Shaping a minibinder for a streptococcal DUF3284 protein

The starting design is a minibinder of 65 residues that lays two helices and their connecting loop against its target, a DUF3284 domain-containing protein from Streptococcus.

Target sequence: MIISAEGDVSIHHCFEAMLISLQEDYRQNTLRQLSRDDIKAGINYVKHYGKYKERTVRVLITALEAPQLYTACFSSNHGIKELAYQLEALGENRTRITYSYDYHPLDIFQKANQFIVGKLFKKSLERQSQAQLAALIQYAKQLQQPSSL

Starting binder: MSEAERIYRAAVRRVKNAERSVEDQLLSGPGPFSKVSTPRFYREVRRDGRKFLDSVAEKLEKALK

The predicted pose of the binder on its target:
């Protein structure tokens, strides 16, 4: 899956929004703080999700190349997701963010599930991913212009 | 009709399993932004799964007369 969005915000604030989000996700899942100086490729943690936090996935940050590249790998017993955020400055205060991922099911049963997801839910997944990307851009705008009421 | 029932029940299981696996594909990165419109997304997924199952049932009825 590949989608993109543009916003009237600097590339640096977009990347900053991603780093802040990573710090919060790390804290929520590990109950430890990830300092800004410790944010680098190779960071990994277990993320808990589902209604009762019964499901787990290992998160590995594979690249952090400020301000243009953020990549991660999410590994579970069902599959491996590889995602990338690629940022392009279109001007001093305009940025394009491209989000992409590949999903690799680990067995034939999960491969059948992925086929159904691709046939029935692709449009909803793209819409949800687009909404998340738009929210990221909106948060970056708030970081750039925090004084307004 | 046993064949049609078997086909339909298999479709139900596959859709339910796919609905459960879709969360793994929503793990897209930054935490606060992953929650945007999540309840609406799950409603849409369940609706589209149900629509597909209804379509399967209709096609099976036509094939059997």

The binder's first helix meets the target's strands, with Asp24 and Gln25 making polar contacts. Its loop sets Phe33 against target Ala135, Leu136 and Tyr139, and its second helix runs along target Leu120, Phe121 and Ser124. However plausible they look, all structures and binding effects here are computed, not measured. Each mutant is made from the best design so far, called the parent, and compared with it.

Problem: Ser21 to Tyr, Val36 to Tyr and Val45 to Ile in the binder: good or bad for binding?

Solution: Bad; predicted binding drops sharply. In the parent, Ser21 only grazes the target, Val36 lies against target Ala131 and Ala135, and Val45 against target Phe121. Larger side chains may crowd these sites, but the mutant cannot be placed reliably enough to tell.

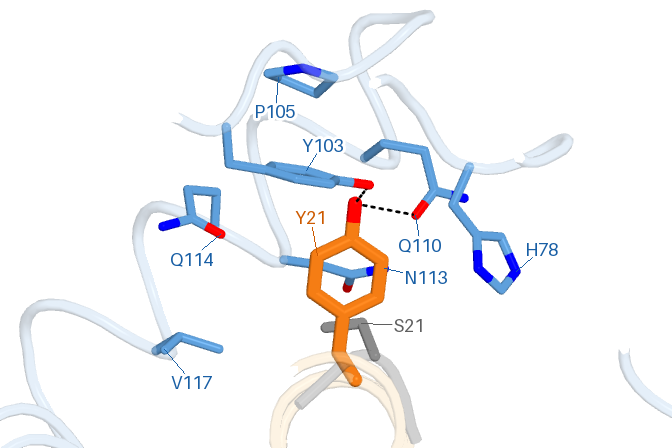
Ser21 to Tyr, with the old side chain gray, the new one orange, and target residues including Asn113 and Val117 blue. The close-ups each come from a single predicted structure, whose polar contacts are dashed; the text goes by what most predictions agree on, which may be fewer bonds.

Problem: Might Leu26 to Phe, Lys35 to His and Phe52 to Trp be expected to bind more poorly?

Solution: Yes, poorer binding is expected. Phe26 keeps target Leu125 but trades target Gln128 for Tyr101. His35 stays peripheral, and Trp52 still meets target Leu120. Binder Leu27 leaves target Lys47, Val57 and Phe74, so looser packing against the strands may be the cost.

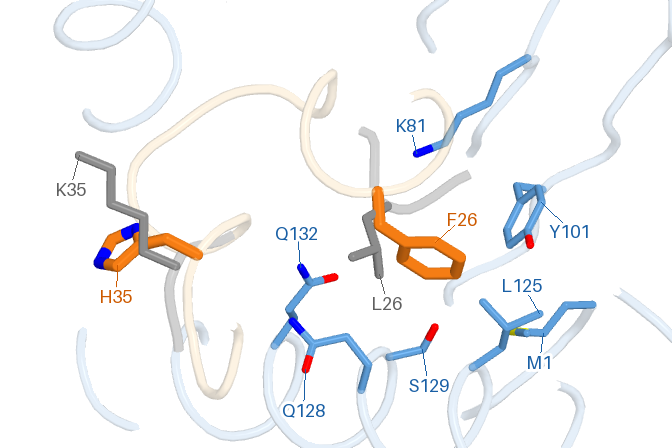
Leu26 to Phe and Lys35 to His, with target Tyr101, Leu125 and Gln132.

Problem: Is it true that Ala18 to Lys, Asp24 to Ser and Phe52 to Ile leave binding unaffected?

Solution: No, predicted binding falls steeply, and no dependable pose emerges. Serine cannot reproduce Asp24's salt bridge to target Arg55, while the other substitutions alter nonpolar contacts with target Ile116 and Leu120. Any of them could contribute.

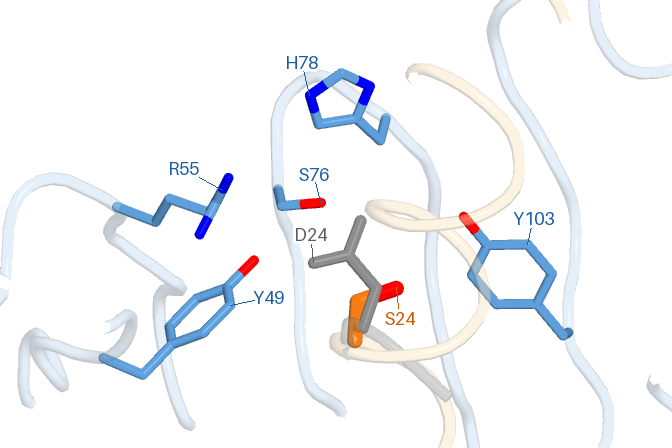
Asp24 to Ser, with target Tyr49 and Arg55.

Problem: Consider Glu19 to Lys, Thr38 to Leu and Glu44 to Asp. Do they raise, lower or preserve binding?

Solution: They roughly preserve predicted binding, and the parent stays. Lys19 rests on target Phe121 as glutamate does, suggesting that charge matters little there. Leu38 remains marginal, and the shorter Asp44 still pairs with target Arg127.

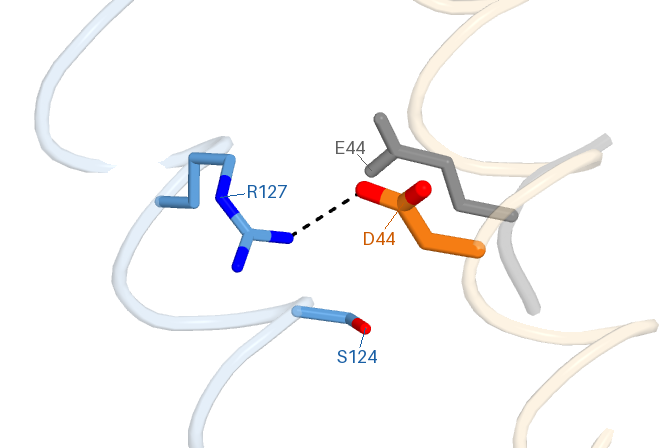
Glu44 to Asp, with target Ser124 and Arg127.

Problem: Do Leu26 to Tyr and Pro30 to Arg weaken or strengthen the binder's grip?

Solution: They strengthen the modelled grip, and both carry forward. Tyr26 keeps leucine's packing against target Leu125 and Gln128 and adds hydrogen bonds to target Gln128 and Gln132; a ring with a hydroxyl plausibly suits this partly polar patch. Arg30 gives up proline's contacts with target Met18 and Tyr85 for a backbone hydrogen bond to target Gln132. The credit cannot be divided between them.

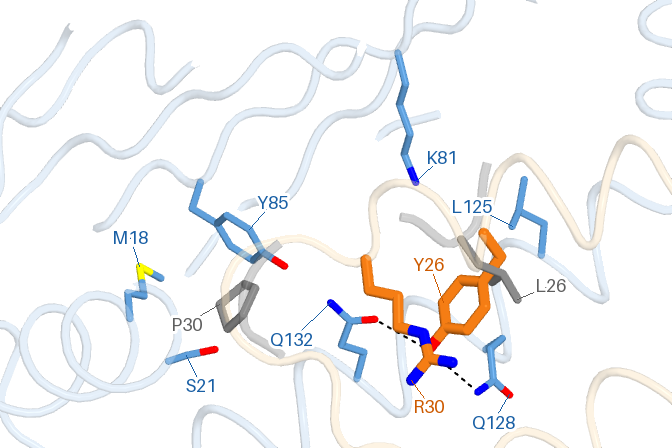
Leu26 to Tyr and Pro30 to Arg, with target Tyr85, Gln128 and Gln132.

Problem: If we change Pro32 to Ile, does the binder hold on any differently?

Solution: Yes, its predicted hold weakens. Pro32 nestles against target Met18, Tyr70 and Tyr85, with a backbone hydrogen bond to target Ser21. Ile32 instead leans on target Ser21 and Tyr139. Neighbouring backbone bonds also disappear, suggesting that proline's rigid ring helps shape the loop.

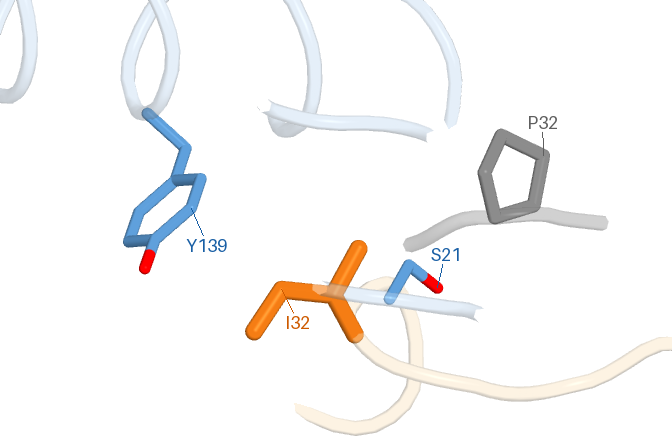
Pro32 to Ile, with the old binder overlaid on the new pose beside target Ser21 and Tyr139.

Problem: Tyr26 to Gln, Ser28 to Tyr and Gly49 to Ala: good or bad for binding?

Solution: Bad; computed affinity drops a long way. Tyr28 moves from serine's site on target Tyr49 and Val57 to target Phe74, Lys81 and Leu83, and Ala49 reaches target Phe121. Gln26, however, loses tyrosine's packing and hydrogen bonds, which may outweigh those new contacts.

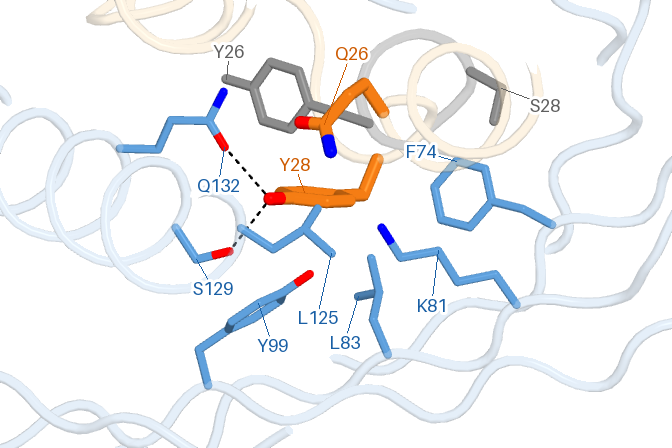
Ser28 to Tyr and Tyr26 to Gln, with the old binder overlaid on the new pose beside target Phe74, Lys81 and Leu125.

Problem: Should we expect poorer binding from Asp24 to Thr, Glu44 to Ala and Phe52 to Arg?

Solution: Yes, far poorer binding is predicted. The acids that pair with target Arg55 and Arg127 are removed, and a charged side chain replaces the ring on target Leu120. These are plausible costs, though there is no trustworthy pose to check.

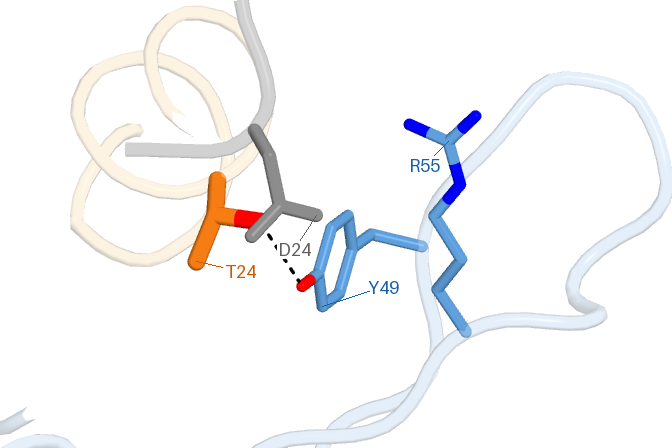
Asp24 to Thr, with target Tyr49 and Arg55.

Problem: Is it true that Pro32 to Ile with Asp48 to Thr leaves binding unchanged?

Solution: No, predicted binding falls greatly. This time Ile32 keeps much of proline's packing, but binder Gly29 and Arg30 lose backbone bonds to target Lys81 and Gln132. Thr48 stays on target Phe121 without aspartate's hydrogen bond to target Ser124. Since Ile32 alone costs less, Thr48 seems unhelpful in this setting.

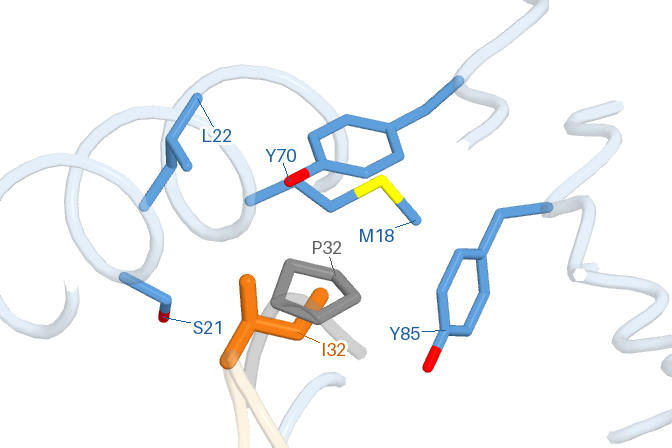
Pro32 to Ile, with target Met18, Ser21 and Tyr85.

Problem: Consider Arg30 to Gln, Gly31 to Pro and Glu44 to Asp. Is binding raised, lowered or preserved?

Solution: Lowered, by prediction. Asp44 retains the salt bridge to target Arg127, but Gln30 loses the backbone bond to target Gln132, and Pro31, like glycine, only brushes the surface. Proline's restricted backbone may disturb the loop, where neighbouring hydrogen bonds also vanish.

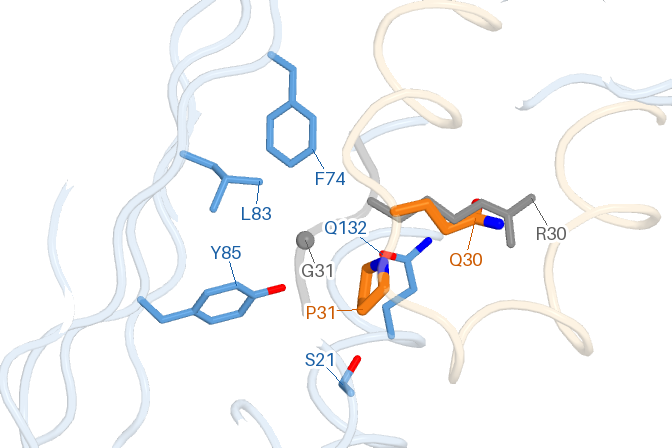
Arg30 to Gln and Gly31 to Pro, with target Ser21, Tyr85 and Gln132.

Problem: Would Tyr26 to Phe, Ser28 to Gly and Lys35 to Glu weaken or strengthen the grip?

Solution: They weaken the computed grip severely. Phe26 packs as tyrosine does but, lacking the hydroxyl, loses the hydrogen bonds to target Gln128 and Gln132. Gly28 lets go of target Tyr49 and Val57, and Glu35 finds no lasting partner. The hydroxyl may matter, although this mutant does not isolate it.

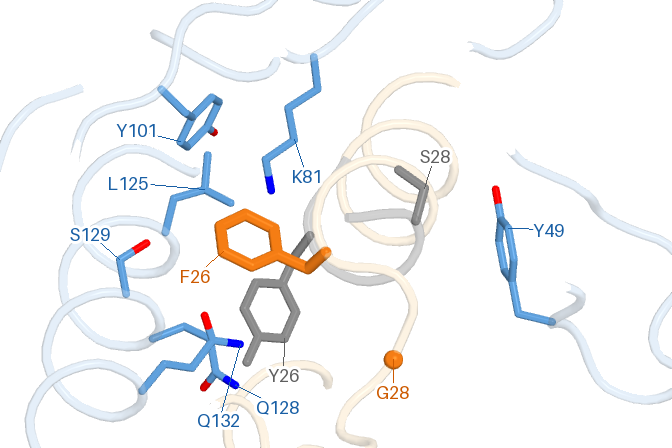
Tyr26 to Phe and Ser28 to Gly, with target Tyr49, Gln128 and Gln132.

Problem: If we change Asp24 to Tyr and Tyr26 to Lys, does the hold differ?

Solution: Yes, it is predicted to be much weaker. Tyr24 reaches target Val57, Ser76, His78, Lys81 and Tyr103 but forfeits the salt bridge to target Arg55. Lys26 keeps only packing against target Gln128. The broad new contact apparently fails to repay the losses.

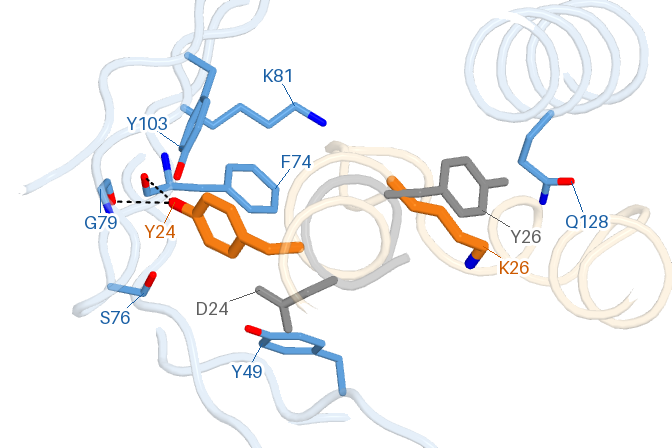
Asp24 to Tyr and Tyr26 to Lys, with target Ser76, Lys81, Tyr103 and Gln128.

Problem: Leu27 to Glu, Gly31 to Leu and Asp48 to Thr: good or bad for binding?

Solution: Good; predicted affinity rises, and all three join the parent. Where glycine hardly engages, Leu31 packs against target Leu136 and makes a backbone hydrogen bond to target Gln132. Glu27 still lies on target Tyr49, and Thr48 again loses the bond to target Ser124. The new hydrophobic contact is a likely contributor, but it is not tested alone.

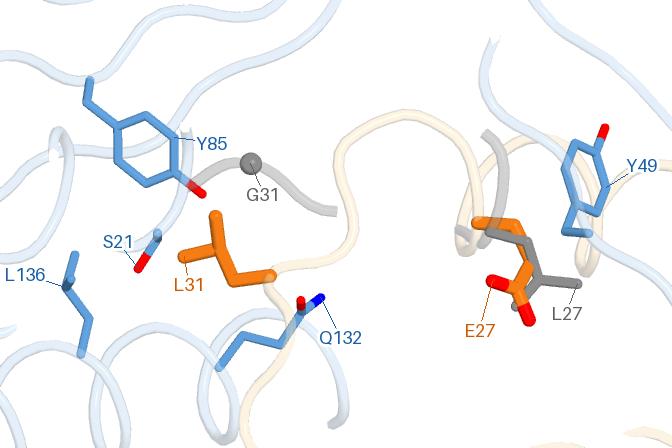
Gly31 to Leu and Leu27 to Glu, with the old binder overlaid on the new pose beside target Tyr49, Gln132 and Leu136.

Problem: Might Phe33 to Tyr with Glu44 to Leu bind more poorly?

Solution: Yes, weaker binding is expected. Tyr33 keeps target Tyr139 but leaves target Ala135 and Leu136 for Ser21, perhaps because its hydroxyl fits that nonpolar patch poorly. Leu44 can supply neither glutamate's salt bridge to target Arg127 nor its hydrogen bond to target Ser124.

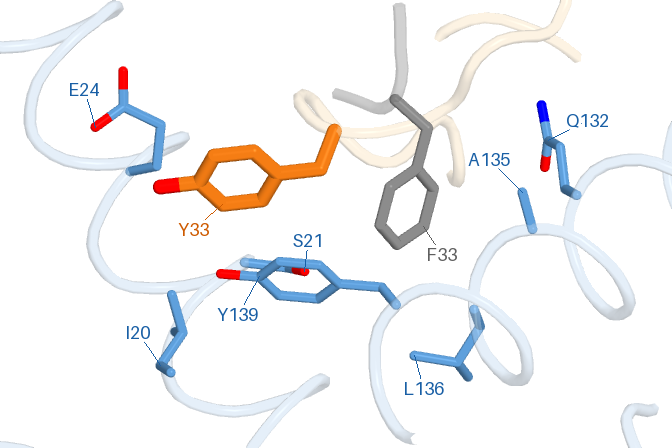
Phe33 to Tyr, with target Ala135, Leu136 and Tyr139.

Problem: Is it true that Asp24 to Glu leaves binding unaffected?

Solution: No, predicted binding rises, and Glu24 is kept. Aspartate bonds to target Tyr49 and Arg55. Glutamate, one methylene longer, gives up those bonds, packs against target Tyr49 and Val57, and hydrogen bonds to target Ser76, His78 and Tyr103. This lone substitution earns the credit, probably by bringing its carboxylate within reach of that polar cluster.

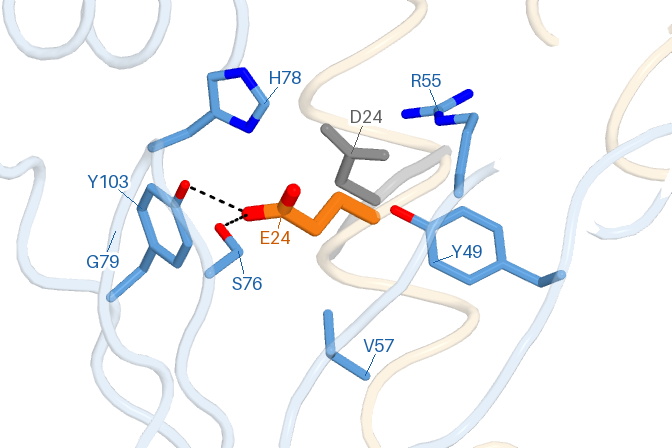
Asp24 to Glu, with target Tyr49, Ser76, His78 and Tyr103.

Problem: Consider Ser21 to Glu and Ser37 to Leu. Do they raise, lower or preserve binding?

Solution: They lower predicted binding sharply. Glu21 gains a hydrogen bond to target Tyr103 while binder Glu24 loses its own, so the acids may compete. Leu37 touches target Ala131 but drops serine's backbone bond to target Gln128.

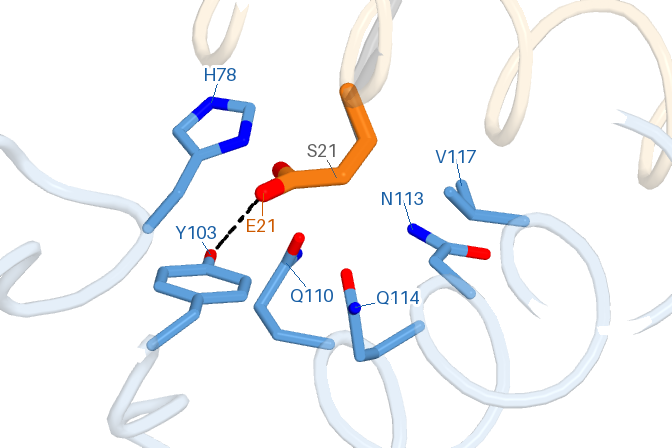
Ser21 to Glu, with target His78, Tyr103 and Val117.

Problem: Do Glu24 to Arg, Tyr26 to Trp and Thr48 to Ser weaken or strengthen the grip?

Solution: Neither; the modelled grip is essentially unchanged, and the parent stays. Arg24 leaves the polar cluster and lies against target Tyr49 and the like-charged Arg55. Trp26 covers target Gln128 and Gln132, and Ser48 remains on target Phe121. Tryptophan's broad ring may compensate, but the contacts do not really explain this tolerance.

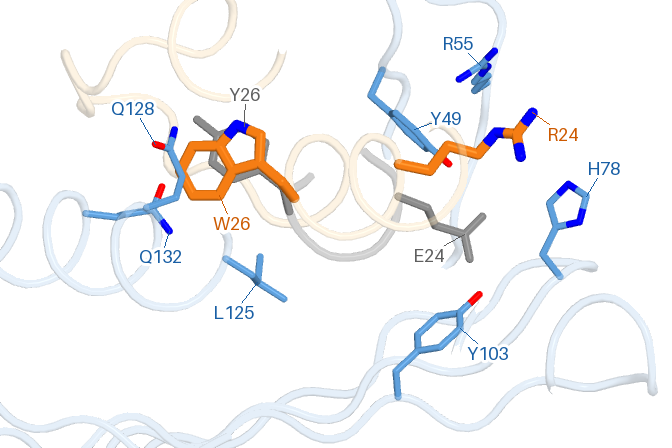
Glu24 to Arg and Tyr26 to Trp, with target Arg55, Gln128 and Gln132.

Problem: If we swap in Glu24 to Asp, Tyr26 to Gln and Ser37 to Leu, does the binder hold on differently?

Solution: Yes, much of its predicted hold is lost. Asp24 retreats from the polar cluster to target Arg55, probably undoing the earlier gain. Gln26 hydrogen bonds to target Gln132 instead of Gln128 but offers no ring. Leu37 keeps the backbone bond and adds packing against target Ala131 and Gln132, without rescuing the mutant.

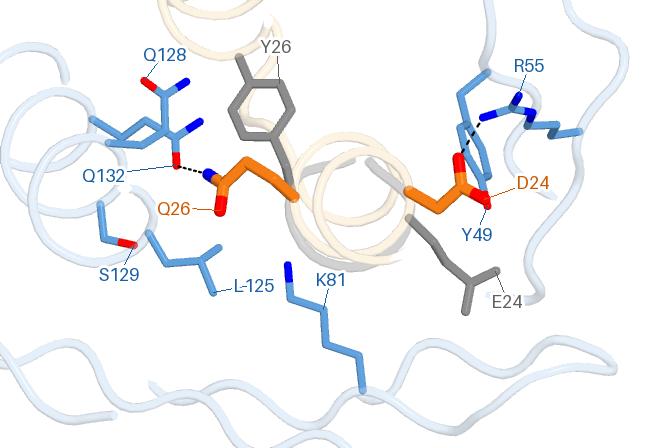
Glu24 to Asp and Tyr26 to Gln, with target Tyr49, Arg55, Gln128 and Gln132.

Problem: Ser21 to Glu and Tyr26 to Gln: good or bad for binding?

Solution: Bad; computed binding drops. Unlike the loosely engaged serine, Glu21 forms a salt bridge with target Lys81, yet binder Glu24 loses its bonds to target His78 and Tyr103, again suggesting interference. Gln26 also lacks tyrosine's hydrogen bond to target Gln128.

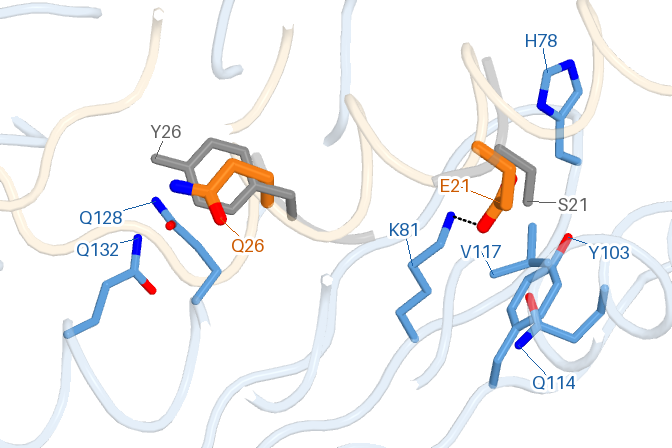
Ser21 to Glu and Tyr26 to Gln, with target Lys81, Tyr103 and Gln128.

The best design overall carries Asp24 to Glu, Leu26 to Tyr, Leu27 to Glu, Pro30 to Arg, Gly31 to Leu and Asp48 to Thr. Its interface is confidently modelled, and it is predicted to bind far better than the start.

Final binder: MSEAERIYRAAVRRVKNAERSVEEQYESGRLPFSKVSTPRFYREVRRTGRKFLDSVAEKLEKALK

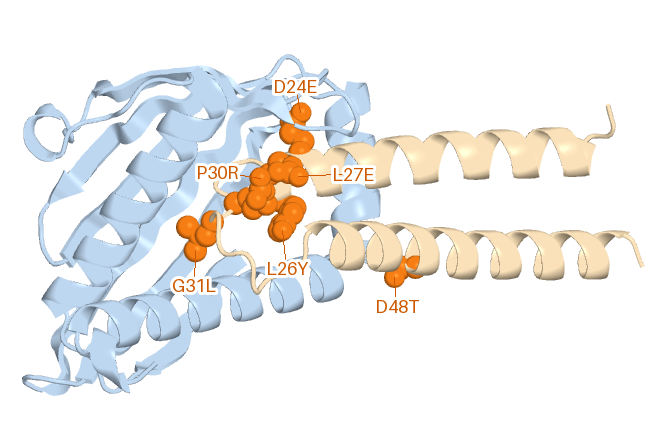
The whole final complex, with the target pale blue, the binder pale orange and side chains that differ from the start as orange spheres.

What, then, does this target want? On the binder's first helix, the predictions favor glutamate over aspartate at position 24, reaching target Ser76, His78 and Tyr103, beside the unchanged Gln25. At position 26 they favor a ring with a polar group against target Gln128: tyrosine, or possibly tryptophan. In the loop they favor nonpolar Leu31 and Phe33 near target Leu136, with Pro32 between them. On the second helix, the favored design keeps hydrophobic Phe41, Val45 and Phe52 against target Leu125, Phe121 and Leu120, and an acid at position 44 facing target Arg127.

The predictions disfavor mutants that put tyrosine or glutamate at binder position 21, glutamine or lysine at 26, isoleucine at 32 or leucine at 37, or that remove the acid at 44. Apart from Ile32, these warnings rest on combined substitutions and remain tentative. Throughout, weigh each new contact against what it displaces nearby.